# Designing an antibody Fv against an Hsp20 protein

The target is an Hsp20-family heat shock protein from Lentisphaera.

Target sequence: MKHKVQPLVDIVDSAENFYLYFDLPGVNESDLDVGVEGHVLSVQAKQLIGDPDKPETYREKNYECHYELGETIDVEKIKAKLDQGVLKLDLPKIAKKGPSKIKIDVA

Starting Fv, numbered sequentially along each chain: VH: QVQLQQSGAELVKPGASVKLSCKASGYDFTEYVMHWVKQRPGQGLEWIGEILVGLVPINYNQIFEGKATLTVDKSSTTAYLQLSSLTSEDSAVYYCARREKDIGAMAYWGQGTSVTVSS VL: DIVMTQSPSSLTVTAGEKVTMTCKSSQSVISRFNGKDMLTWYQQIPGQPPKLLIYWASDRHSGVPDRFTGSGSGTDFTLTISSVQAEDLAVYYCQNRHRGLVTFGVGTKLELK

Folding the sequences together gives this model.
Amino acid sequence: MKHKVQPLVDIVDSAENFYLYFDLPGVNESDLDVGVEGHVLSVQAKQLIGDPDKPETYREKNYECHYELGETIDVEKIKAKLDQGVLKLDLPKIAKKGPSKIKIDVA
Amino acid sequence: QVQLQQSGAELVKPGASVKLSCKASGYDFTEYVMHWVKQRPGQGLEWIGEILVGLVPINYNQIFEGKATLTVDKSSTTAYLQLSSLTSEDSAVYYCARREKDIGAMAYWGQGTSVTVSS
Amino acid sequence: DIVMTQSPSSLTVTAGEKVTMTCKSSQSVISRFNGKDMLTWYQQIPGQPPKLLIYWASDRHSGVPDRFTGSGSGTDFTLTISSVQAEDLAVYYCQNRHRGLVTFGVGTKLELK
Repeated sequence: MKHKVQPLVDIVDSAENFYLYFDLPGVNESDLDVGVEGHVLSVQAKQLIGDPDKPETYREKNYECHYELGETIDVEKIKAKLDQGVLKLDLPKIAKKGPSKIKIDVA
Repeated sequence: QVQLQQSGAELVKPGASVKLSCKASGYDFTEYVMHWVKQRPGQGLEWIGEILVGLVPINYNQIFEGKATLTVDKSSTTAYLQLSSLTSEDSAVYYCARREKDIGAMAYWGQGTSVTVSS
Repeated sequence: DIVMTQSPSSLTVTAGEKVTMTCKSSQSVISRFNGKDMLTWYQQIPGQPPKLLIYWASDRHSGVPDRFTGSGSGTDFTLTISSVQAEDLAVYYCQNRHRGLVTFGVGTKLELK
């Protein structure tokens, strides 16, 4: 029986980015699916626990979460990296437009 | 100026639910994590959980899973804490607090909402 | 999870005395993002919400008097008040942040004679 859990996420906020860190020990890249559709970020991961040669001790821990991203997140620039059981997501914020001069075209 | 204005005191019966509000103003509500903290009379601070508007991952202290539900309403810039199946152990002051960027500390706190559960 | 141990549970001192209190964590609270100790100190005056004093173990928040000093690293942290004043009557809490979880110490109550 598969048991789905929502992973704890360490949220780090800076001026330019949100960073999300997921502790996913024992999760391989092939068992990890990170995607964005519209403004919905999805993280699905399968962790294998126990001894696969002893089925009574062996189980899968399935992580699943979906985050609705705000309009200030630049979804086209999201980056993901899995390193030693830690999934890091860089969620860049859309740069706010500062004061600007309107260009005058001269023909 | 940053302000967190919490809803008024609640007197509720055991077994009921209550929904507490925290109205934020003076900043971009969607860019900051909001924490909720419980304090029983004469006791210390106990973290309930945190929520970020626009990312909506919700981290709970494990002991509040099933007891507390955190939600937000972006249009009214209000954060909510719902407490279910109330018992006398839920009688406390409940604070909302904003997490600061970079430093991760809670610099702005609401005034607190007192919840009293009595039969 | 991290266990935070604050000591002593209470202190009674004379105004002007130096006060030291400790906060110990069961694990390192160093952030994997910036290498800072994610150890925070709060002051709670009776009847008020907590007030941020110290972040990153040793950095004073804006408006906090110089008599408050945070120190320590890794697992052992200290809050020192160099000359206690009447307005310092409060409970002092340490707090960490680790892997998406926040933990408060049980607090140290400061009283004046």

Every structure and outcome here is a computed prediction, not a measurement.

## Design 1

Problem: VL Arg97 makes a salt bridge with target Asp10 and a hydrogen bond to the backbone of target Ile11. Does VL Arg97Tyr gain or lose affinity?

Solution: It loses predicted affinity, so the starting design remains our reference, the best so far. Tyrosine only grazes the target's Val9–Ile11 strand, and losing both polar links probably explains the drop.

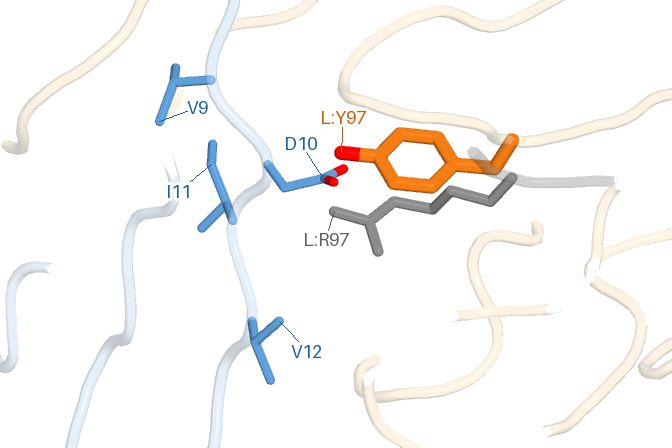
VL Arg97Tyr beside target Asp10 and Ile11, with the old side chain gray, the new one orange and target residues blue. The close-ups each come from a single predicted structure, whose polar contacts are dashed; a bond that most other predictions lack is treated as absent in the text.

## Design 2

Problem: VH Asn59 hydrogen-bonds to the backbone of target Val9, while VL Gly100 brushes target Val9 and Asp10. Is VH Asn59Leu + VL Gly100Pro a gain or a loss?

Solution: Seemingly a large loss in predicted binding. Both new residues merely skim Val9, and VL Arg32 loses its salt bridge to Asp10. Leucine's side chain cannot hydrogen-bond and proline restricts the loop, but we cannot apportion the blame.

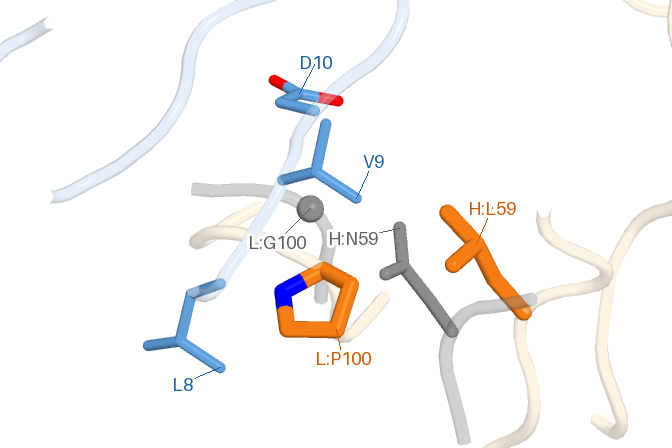
VH Asn59Leu + VL Gly100Pro beside target Leu8, Val9 and Asp10.

## Design 3

Problem: VH Gly54 shares a backbone hydrogen bond with target Gly70. Imagine the reference with only VH Gly54Leu. How would its affinity compare?

Solution: Predicted affinity is roughly unchanged, and the reference stays. Leucine keeps the bond and packs against target Phe18 and Gly70. However, VH Leu55 loses Phe18 and VH Leu52 loses target Ile11, perhaps cancelling the benefit.

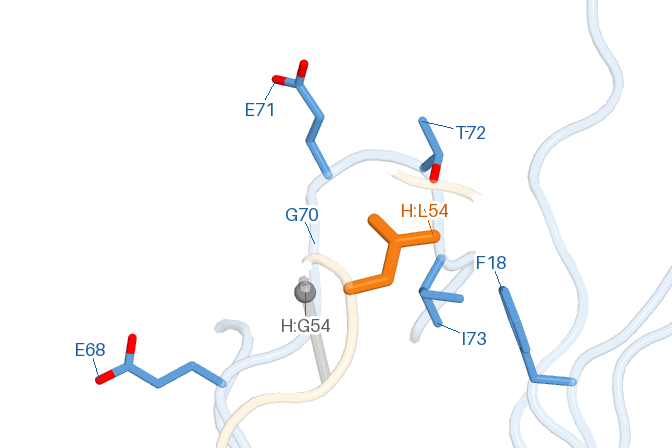
VH Gly54Leu beside target Phe18 and Gly70.

## Design 4

Problem: Next to VH Gly54, VH Leu55 rests against target Phe18, Leu69 and Leu91. Does VH Gly54Leu + Leu55Met gain or lose affinity?

Solution: It gains predicted affinity and becomes the reference. Leu54 gives up the backbone bond but contacts target Phe18, Gly70 and Ile73, while Met55 retains Leu69 and Leu91. Since Leu54 alone was neutral, methionine makes the difference in this pairing. Its flexible, unbranched chain may let both residues fit the hydrophobic patch.

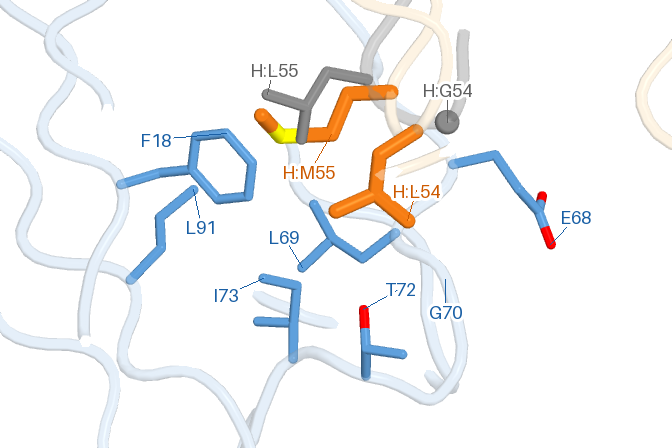
VH Gly54Leu + Leu55Met among target Phe18, Leu69, Ile73 and Leu91.

## Design 5

Problem: VH Lys101 lies against target Asp13 and Ser14, near target Lys93. In your view, is VH Lys101Pro a gain or a loss?

Solution: A predicted gain, and we carry it forward. Proline keeps both contacts, VH Arg99 gains a salt bridge to Asp13, and VH Asp102 bonds to the backbone of target Ala15. Removing a positive charge near Lys93 probably relieves repulsion.

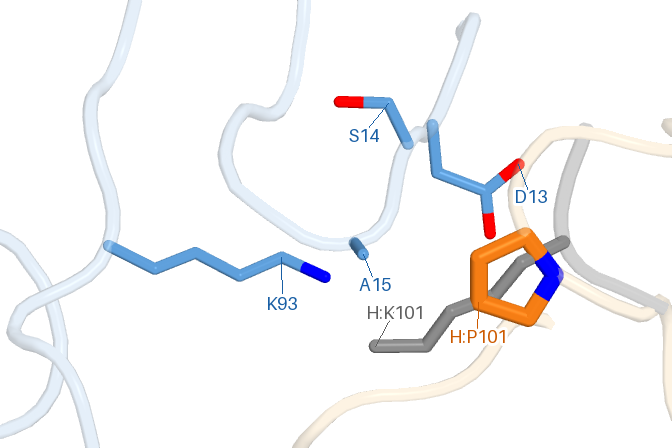
VH Lys101Pro beside target Asp13, Ser14 and Lys93.

## Design 6

Problem: VH Pro101 now touches target Asp13 and Ser14. How would a version with VH Pro101Leu compare?

Solution: Its modelled affinity is comparable, so proline stays. Leucine touches the same residues, though the bond to target Ala15 disappears. This suggests that shedding lysine's charge matters more than proline's rigidity.

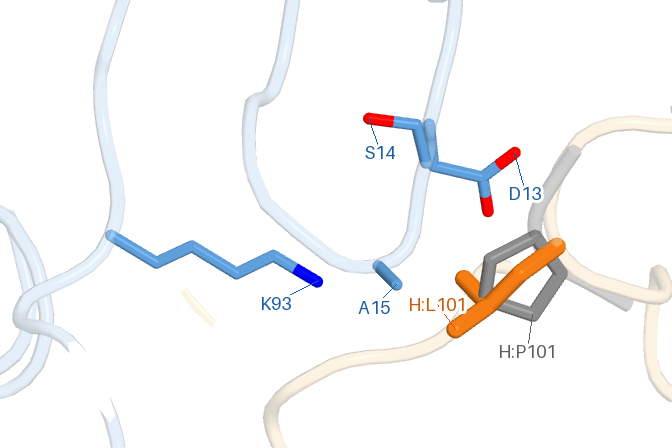
VH Pro101Leu beside target Asp13 and Ser14.

## Design 7

Problem: In the reference, VL Arg99 makes only glancing contact with target Leu8, Asp10 and Asp23. Does VL Arg99Thr gain or lose affinity?

Solution: It loses predicted affinity. Threonine's contacts are equally faint, but VL Gly100 loses its backbone hydrogen bond to Asp10. Arginine may support the loop or attract the two aspartates from a distance; its direct contacts do not explain the result.

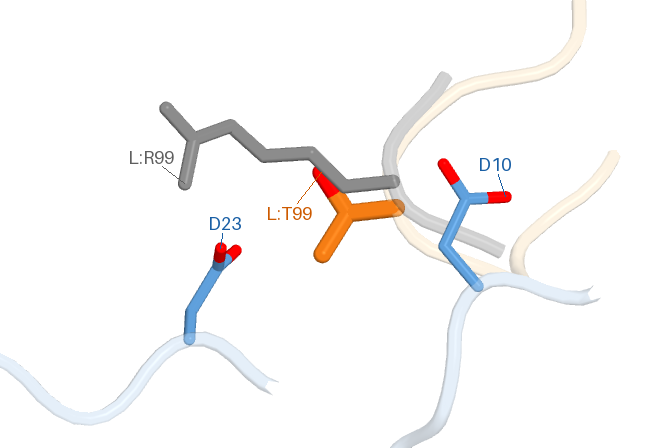
VL Arg99Thr near target Asp10 and Asp23.

## Design 8

Problem: VH Arg99 bonds to the backbone of target Ile11 and pairs with target Asp13. Would you call VH Arg99Glu a gain or a loss?

Solution: A loss, by prediction. Glutamate makes neither link and scarcely reaches Asp13, which probably repels it. VL Arg97 also loses its bond to Ile11.

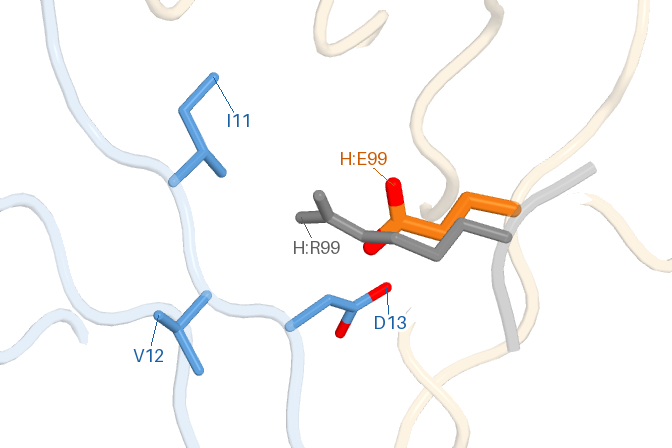
VH Arg99Glu beside target Ile11 and Asp13.

## Design 9

Problem: The backbone of VL Gly100 hydrogen-bonds to target Asp10. Suppose we make only VL Gly100Asp. How would affinity compare?

Solution: It is predicted to be lower than the reference's. Aspartate only brushes target Leu8 and Val9, the bond is gone, and VH Asn59 and VL Leu101 lose their packing against Leu8. An acidic side chain near Asp10 likely unsettles a loop suited to glycine.

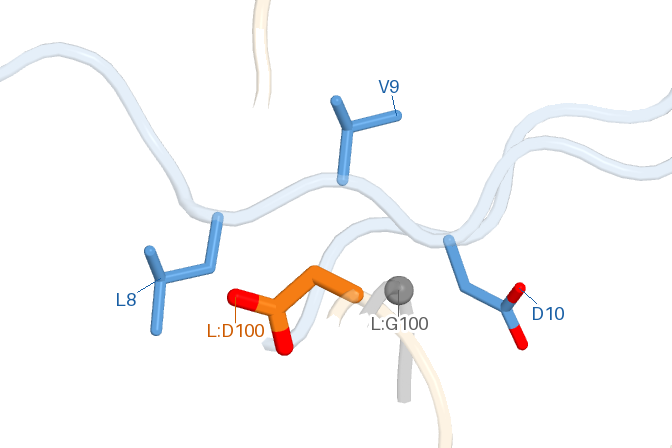
VL Gly100Asp beside target Leu8, Val9 and Asp10.

## Design 10

Problem: VH Leu52 sits against target Ile11 and Phe18. Does VH Leu52Arg gain or lose affinity?

Solution: It loses a great deal of predicted affinity. Arginine keeps only Phe18, VH Leu54 loses Phe18 and target Ile73, and VH Pro57 loses Ile11. A long, charged side chain appears to disrupt the whole hydrophobic cluster.

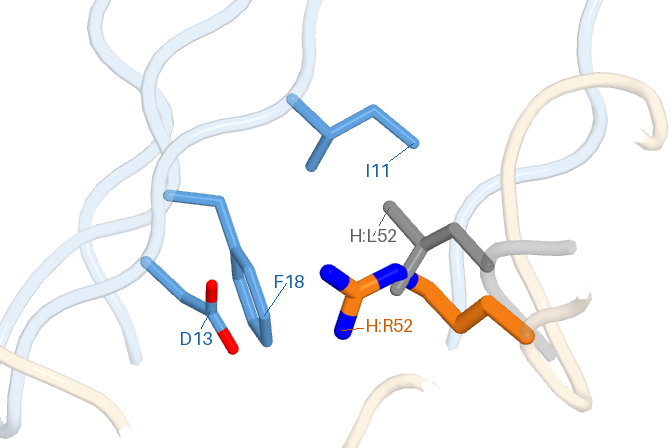
VH Leu52Arg beside target Ile11, Asp13 and Phe18.

## Design 11

Problem: VL Arg32 forms salt bridges with target Asp10 and Asp23 and leans on target Tyr21. VL Arg97 engages Asp10 and the target's Ile11 backbone. Is VL Arg32Ile + Arg97Phe a gain or a loss?

Solution: A large predicted loss. No reliable pose emerges, so new contacts cannot be described. Stripping two positive partners from the acidic patch is a plausible cause, though neither change is isolated.

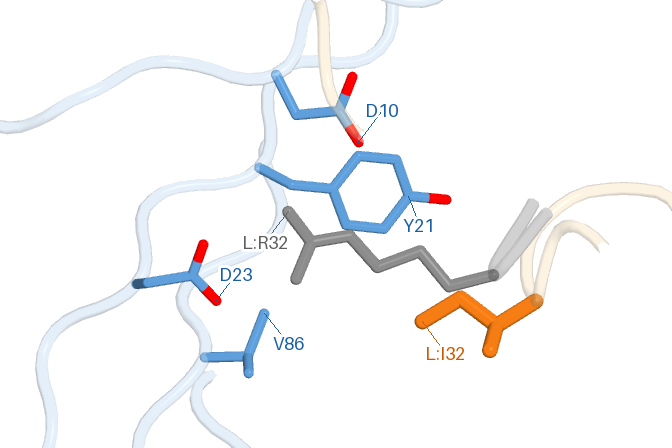
VL Arg32Ile near target Asp10, Tyr21 and Asp23, with the variant overlaid on the reference pose.

## Design 12

Problem: VH Pro57 packs against target Ile11 and Tyr67. Imagine VH Pro57Ile in its place. How would affinity compare?

Solution: Predicted affinity is higher, giving us a new reference. Isoleucine keeps both contacts and adds target Val9 and Leu20. The larger, branched side chain probably fills hydrophobic space that proline leaves empty.

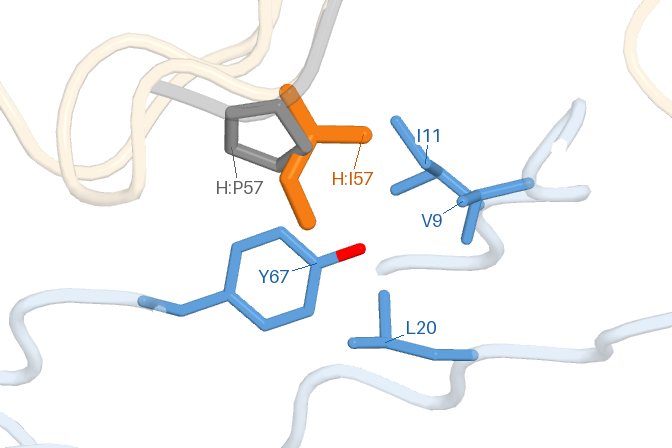
VH Pro57Ile among target Val9, Ile11, Leu20 and Tyr67.

## Design 13

Problem: VH Glu31 touches target Thr72. Does VH Glu31Tyr gain or lose affinity?

Solution: Neither; predicted affinity is about the same, and glutamate stays. Tyrosine keeps Thr72, reaches target Lys93 and Lys96, and bonds to the backbone of target Ile94. These contacts may only offset the loss of a negative charge near the lysines.

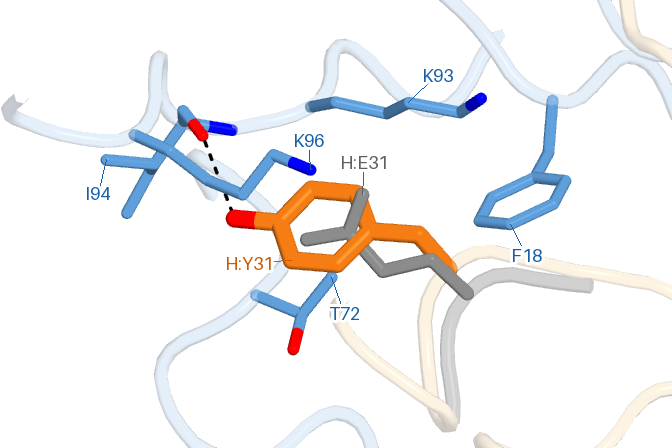
VH Glu31Tyr near target Thr72, Lys93, Ile94 and Lys96.

## Design 14

Problem: VL Phe33 lies against target Val12 and Tyr19, while VL Arg99 skims target Leu8, Asp10 and Asp23. Is VL Phe33Gln + Arg99Lys a gain or a loss?

Solution: Seemingly a wash in predicted binding, so neither is kept. Both residues reproduce their predecessors' contacts. Lysine preserves the charge that threonine removed, which fits an electrostatic role, although it is not tested alone.

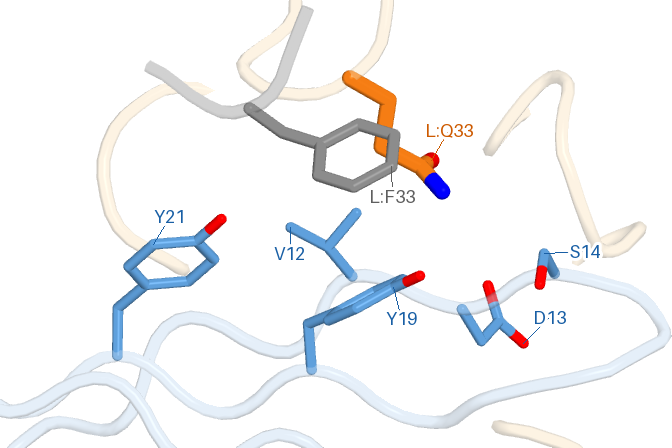
VL Phe33Gln beside target Val12 and Tyr19.

## Design 15

Problem: Take VL Phe33 again, against target Val12 and Tyr19. How would VL Phe33Leu alone compare?

Solution: Predicted affinity is comparable, and the reference stays. Leucine keeps both contacts, although VL Arg32 loses its salt bridge to target Asp23. An aromatic ring seems unnecessary here.

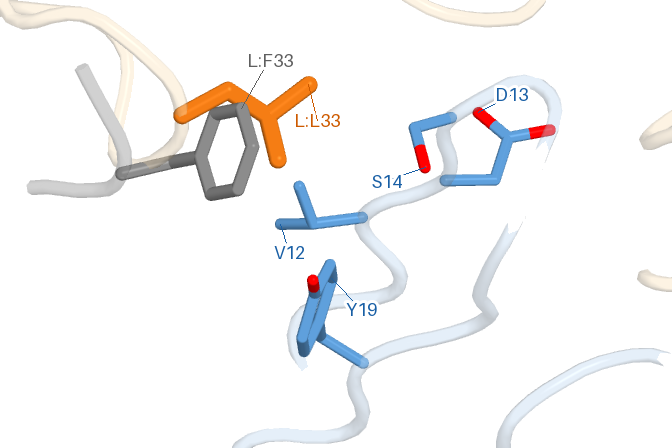
VL Phe33Leu beside target Val12 and Tyr19, with the reference binder overlaid on the new pose.

## What this target wants

The best is design 12, carrying VH Gly54Leu + Leu55Met + Pro57Ile + Lys101Pro. It is predicted to bind far better than the start, with a confidently modelled interface.

Final Fv: VH: QVQLQQSGAELVKPGASVKLSCKASGYDFTEYVMHWVKQRPGQGLEWIGEILVLMVIINYNQIFEGKATLTVDKSSTTAYLQLSSLTSEDSAVYYCARREPDIGAMAYWGQGTSVTVSS VL: DIVMTQSPSSLTVTAGEKVTMTCKSSQSVISRFNGKDMLTWYQQIPGQPPKLLIYWASDRHSGVPDRFTGSGSGTDFTLTISSVQAEDLAVYYCQNRHRGLVTFGVGTKLELK

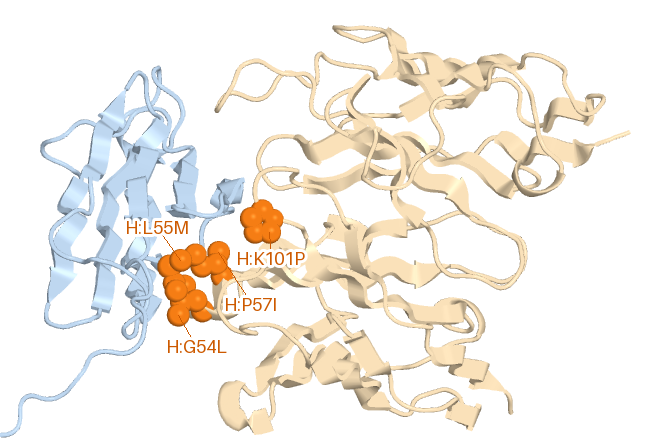
The final complex, with the target pale blue, the binder pale orange and the changed side chains as orange spheres.

The predictions favor hydrophobic side chains at VH 52, 54, 55 and 57, here Leu, Leu, Met and Ile, covering the target patch around Ile11, Phe18, Leu69 and Leu91. They also favor positive charge facing target Asp10, Asp13 and Asp23: arginine at VL 97 and VH 99, probably at VL 32, and arginine or perhaps lysine at VL 99.

Along the target's Val9–Ile11 strand, they favor keeping VL Gly100 and, less certainly, VH Asn59 for their hydrogen bonds. VH 101 does best uncharged, while VH 31 and VL 33 tolerate the substitutions tried.

The predictions argue against arginine in the hydrophobic cluster, lysine near target Lys93, acidic residues facing the target's aspartates, and trading the salt-bridging arginines for aromatic bulk.